The target is bacterial shikimate kinase, the enzyme that phosphorylates shikimate on the way to aromatic amino acids.

Target sequence: MTIFLFGVSNVGKTTTGELLSRKLEYDFYDLDEEVKKFYNTTLEDFVNTGSLEERDWKRGRVIDMVMRKKGNKVFSITPIAYPEHFNRYLACEDVLAIELQDSSEHIFDRPVFSDENDHVYKDDDYKNAHRDYYIREIKKDIWAYTPSFLRVKNKFYMDGDSPERVMERIVAEYGLK

Starting binder, a 76-residue helical miniprotein: MKTVEDLFEFLKENYPAGFDFLAETDFDDEELVQPLREILTRFAKENGLDLEEGFEEFKRLRSALIAEKREELAAQ

The site is mostly helical. It runs from the target's basic R136, K139 and K140 across nonpolar W143, P147 and L150, with strand residues E99, Q101 and K155 alongside. All structures and outcomes here are computed predictions, and none comes from an experiment.

## I39->S

The binder's I39, in helix 3, rests against the target's W143, P147 and L150. Is I39->S likely to gain or lose affinity?

It is predicted to lose a great deal, and no reliable bound arrangement emerges. Small, polar serine probably cannot cover this greasy patch.

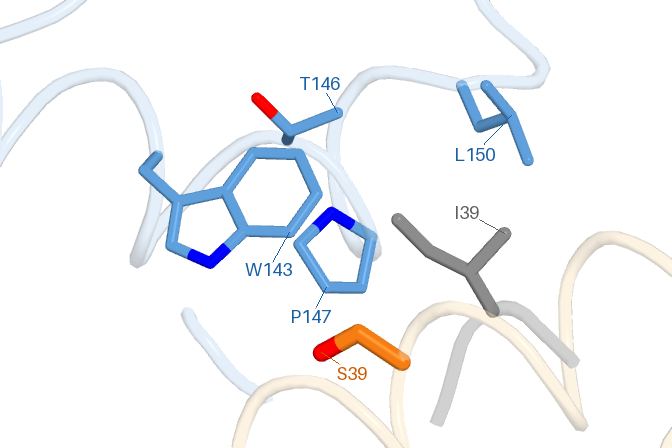
I39->S overlaid on the parent's pose, with the old side chain gray, the new one orange, and target W143, T146, P147 and L150 blue. Here and below, any dashes link polar atoms that lie close in one sampled model; the text goes by what most predictions agree on, which may be fewer bonds.

## E24->D

In binder helix 2, E24 forms salt bridges with target R136 and K139. Does E24->D enhance binding?

No, predicted binding is about the same, and the parent sequence stays. The shorter aspartate only grazes R136, but binder D20 gains a salt bridge to K139, which may compensate.

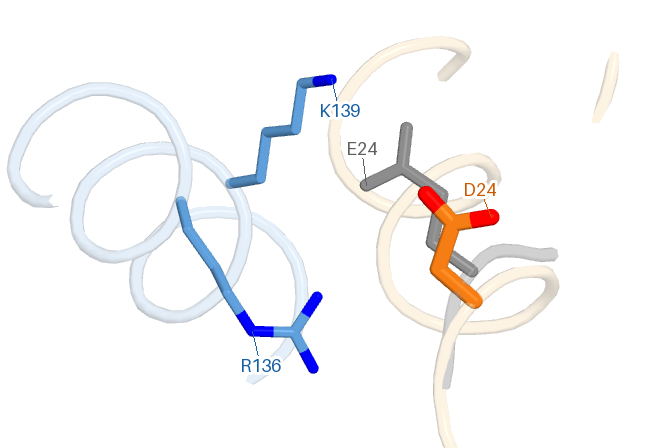
E24->D beside target R136 and K139.

## E24->Q

E24->Q preserves the length of the glutamate that pairs with target R136 and K139, while neutralizing it. Would you keep this candidate or drop it?

Drop it; modelled binding suffers. Glutamine merely brushes K139. Since aspartate is tolerated, negative charge near this basic patch may matter more than these particular salt bridges.

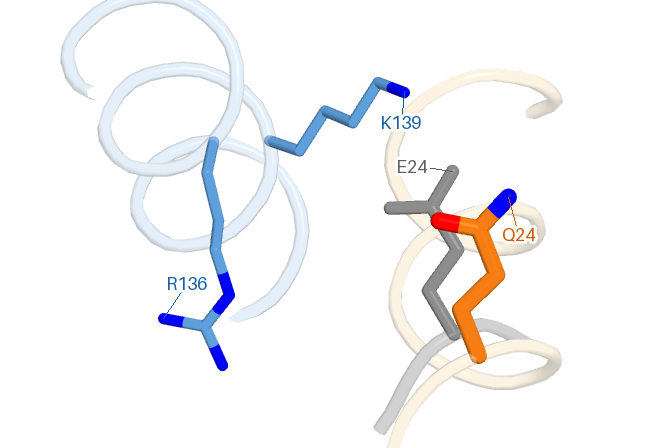
E24->Q beside target R136 and K139.

## F21->W

Binder F21, in helix 2, nestles among target R136, K139, K140 and W143. Should F21->W raise or lower affinity?

Predicted affinity falls sharply. Tryptophan touches the same residues, but binder T25 loses its hydrogen bond to R136 and binder D20 its packing against K139. The larger ring may displace its neighbors.

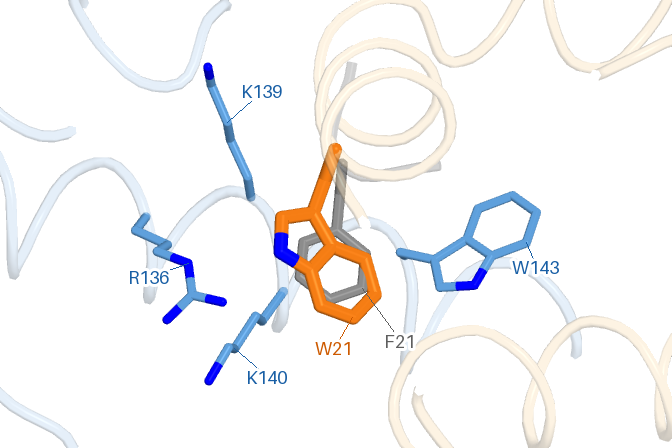
F21->W among target R136, K139, K140 and W143.

## E31->K

E31, in binder helix 3, lies against target K140 and forms a salt bridge with it. Does the charge reversal E31->K strengthen binding?

No, computed binding holds level, and the replacement is not adopted. Lysine still touches K140, while binder D20 gains a salt bridge to target K139. The original bridge appears dispensable.

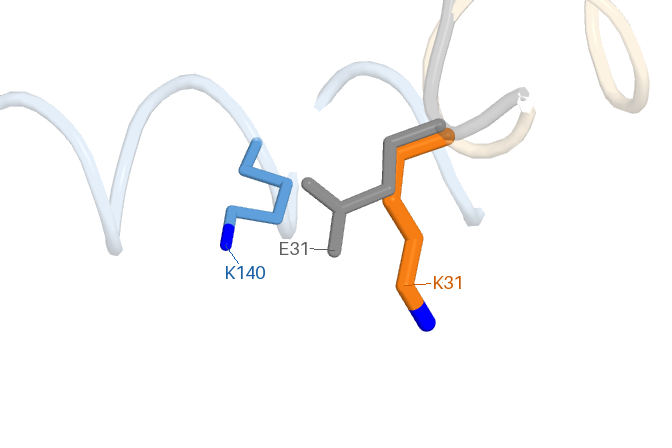
E31->K next to target K140.

## I39->T

I39->T puts another beta-branched residue where the binder's isoleucine meets target W143, P147 and L150. Is it one to keep?

No; predicted binding is far worse, with no dependable placement on the target. Branching alone seems insufficient without isoleucine's nonpolar bulk.

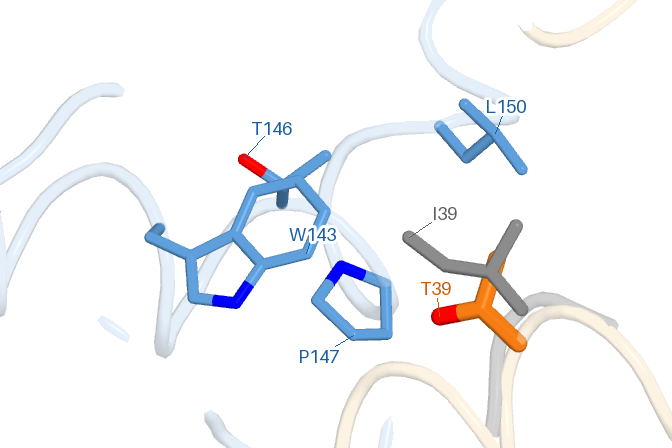
I39->T overlaid on the parent's pose, near target W143, T146, P147 and L150.

## N14->W

The backbone of N14, in binder helix 1, hydrogen-bonds to target Q101. Would N14->W gain or lose affinity?

A large loss is predicted, and the complex becomes uncertain. A backbone contact does not explain this, though tryptophan may be too bulky here.

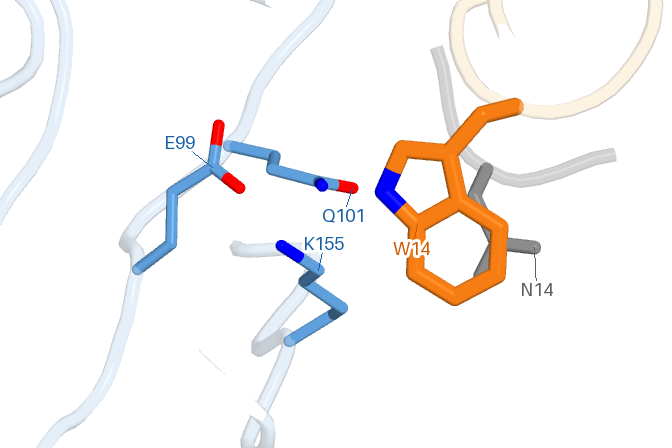
N14->W near target E99, Q101 and K155.

## D20->G + P35->G

Binder D20, in helix 2, touches target K139, while P35, in helix 3, sits against target W143, A144 and P147. Does D20->G + P35->G enhance binding?

No, it greatly reduces predicted binding, leaving no convincing docked structure. Glycines remove packing surface and can loosen helices, but neither replacement can be blamed individually.

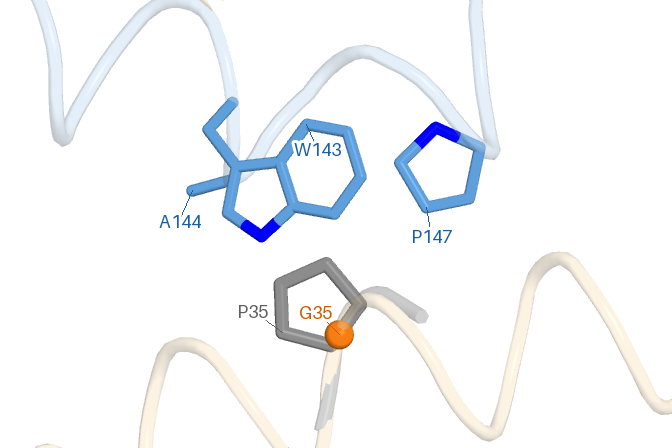
P35->G overlaid on the parent's pose, with target W143, A144 and P147.

## L32->V

L32, in binder helix 3, hydrogen-bonds through its backbone to target W143. Would you keep L32->V or drop it?

Keep it; predicted binding improves, and this becomes the parent sequence. The hydrogen bond persists, and binder L11 now meets target L150. The smaller side chain may let the helices settle differently, although that L11 contact also appears with E24->D without benefit.

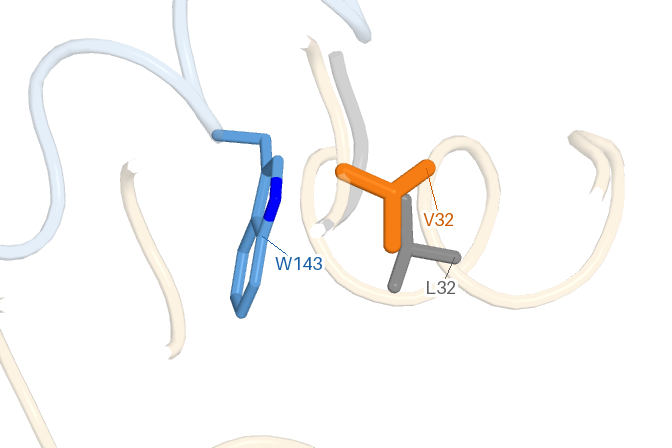
L32->V beside target W143.

## N14->K + F21->W

Binder N14 bonds through its backbone to target Q101, and F21 contacts target R136, K139, K140 and W143. Which way is affinity likely to move with N14->K + F21->W?

It is expected to fall steeply. Lysine retains the backbone bond, but both the ring and binder T25 lose their contacts with R136. Tryptophan's earlier showing suggests it could account for the loss; lysine's share is unknown.

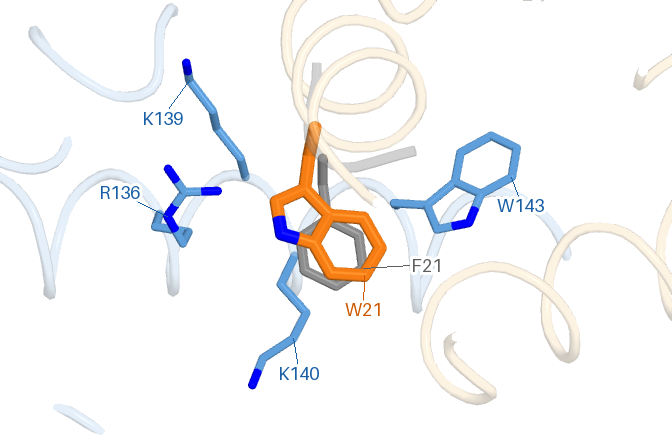
F21->W amid target R136, K139, K140 and W143.

## L22->I

L22, in binder helix 2, leans on target W143. Does L22->I improve binding?

No, modelled binding is essentially unaltered, so leucine stays. Isoleucine also reaches W143, suggesting that this contact accepts different nonpolar shapes.

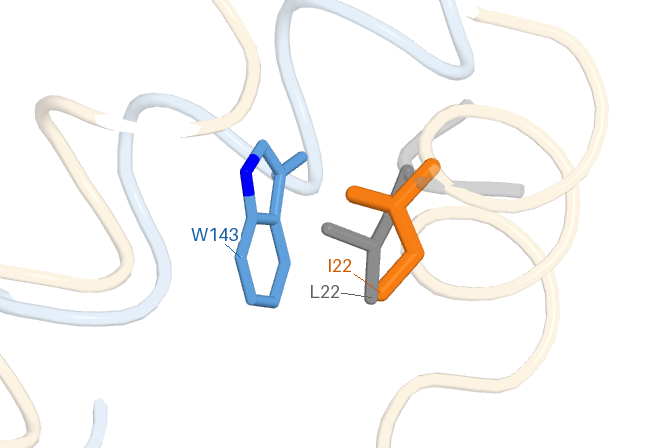
L22->I against target W143.

## L11->F + F21->Y

In binder helix 1, L11 touches target L150, while F21 sits among target R136, K139, K140 and W143. Would you carry L11->F + F21->Y forward?

Drop it; computed binding suffers badly, and no trustworthy bound structure results. Both side chains grow, so crowding is plausible at either position.

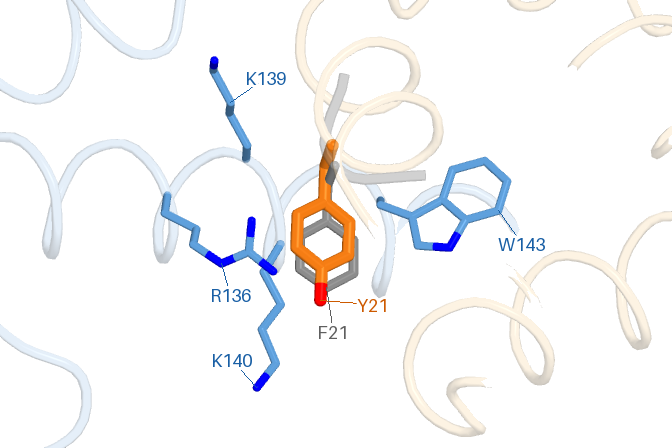
F21->Y with target R136, K139, K140 and W143.

## A17->H + F21->Y

A17, in binder helix 2, lightly contacts target S104, K139 and I142, a turn from F21 and its seat beside target W143. Is A17->H + F21->Y likely to gain or lose affinity?

It is predicted to lose heavily. Histidine reaches target S103 and hydrogen-bonds to target Y157, and tyrosine keeps the ring's partners. However, binder L11, Y15 and D20 each lose packing, so the pair may shift the wider interface.

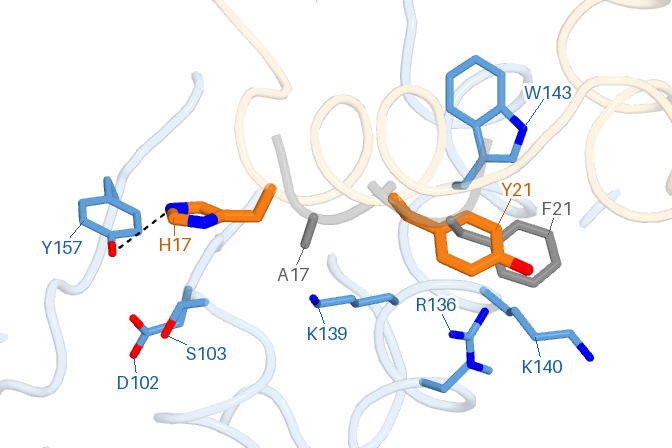
A17->H + F21->Y with target D102, S103, R136, K139, K140, W143 and Y157.

## A17->D + L22->M

Binder A17 skims target S104, K139 and I142, and L22 rests on target W143. Does A17->D + L22->M enhance binding?

Yes, predicted binding improves, and both replacements join the parent sequence. Aspartate hydrogen-bonds to the backbone of S104 and presses against S104 and K139, while methionine maintains the W143 contact. The gain comes despite nearby negative charge on target E105 and the loss of binder E24's bridge to K139. The new hydrogen bond may help, but neither replacement is tested alone.

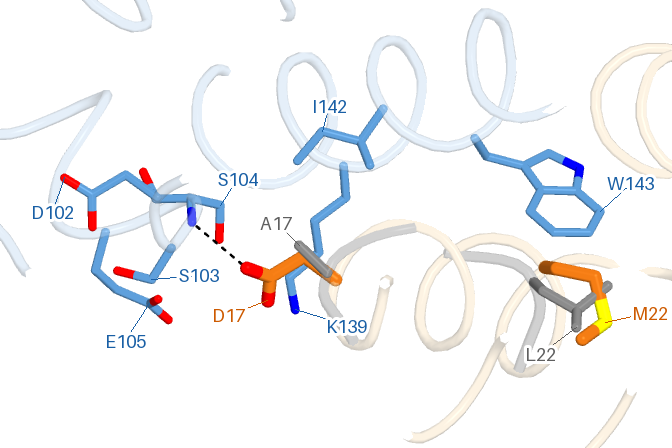
A17->D + L22->M with target D102, S103, S104, E105, K139, I142 and W143.

## E31->W

Binder E31 still forms its salt bridge with target K140. Would you keep or drop E31->W?

Either would do; predicted binding hardly shifts, and the parent sequence stands. Tryptophan lies along K140, and binder L11 reaches target W143, perhaps offsetting the lost charge pair.

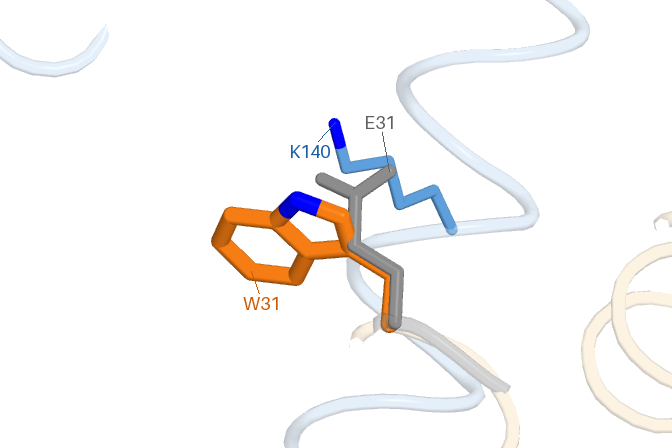
E31->W next to target K140.

## E31->K in a different background

With D17, M22 and V32 now in the binder, E31->K again reverses the charge facing target K140. Does affinity rise or fall?

Likely neither; predicted affinity holds, and glutamate stays. Lysine scarcely reaches target K140 and W143, while binder D17 gains a hydrogen bond to target S104. Position 31 seems to contribute little.

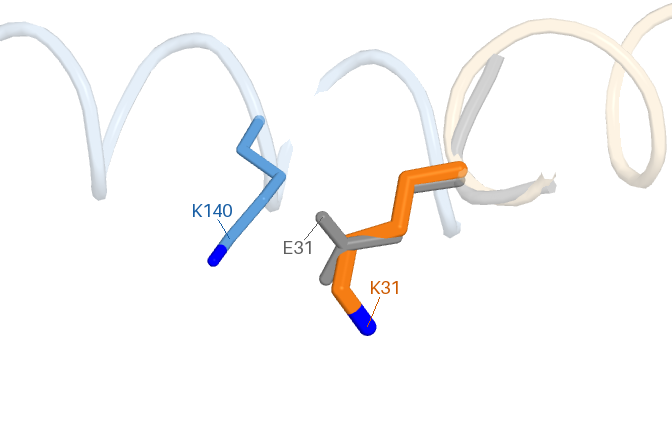
E31->K facing target K140.

## What the target favors

The best candidate carries A17->D + L22->M + L32->V. It is predicted to bind far better than the starting design, with a confidently modelled interface.

Final sequence: MKTVEDLFEFLKENYPDGFDFMAETDFDDEEVVQPLREILTRFAKENGLDLEEGFEEFKRLRSALIAEKREELAAQ

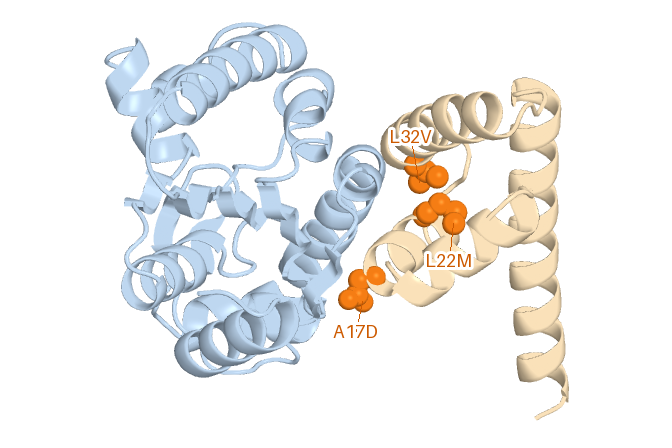
The final complex, with the target pale blue, the binder pale orange, and side chains that differ from the start as orange spheres.

The predictions favor a nonpolar face over the target's W143, P147 and L150, supplied by binder F10, L11, M22, P35, L36 and I39. Binder Y15 adds hydrogen bonds to target E99 and K155. Among the residues tried, isoleucine suits binder position 39, phenylalanine position 21, and valine position 32. Aspartate at 17 together with methionine at 22 is favored, as is negative charge near target R136 and K139. Binder position 31 accepts acidic, basic or aromatic side chains.

In the binder, the predictions argue against small polar residues at 39, tryptophan at 14 or 21, glutamine at 24, and paired glycines at 20 and 35. Tyrosine at 21 is also suspect, though it appears only alongside other replacements.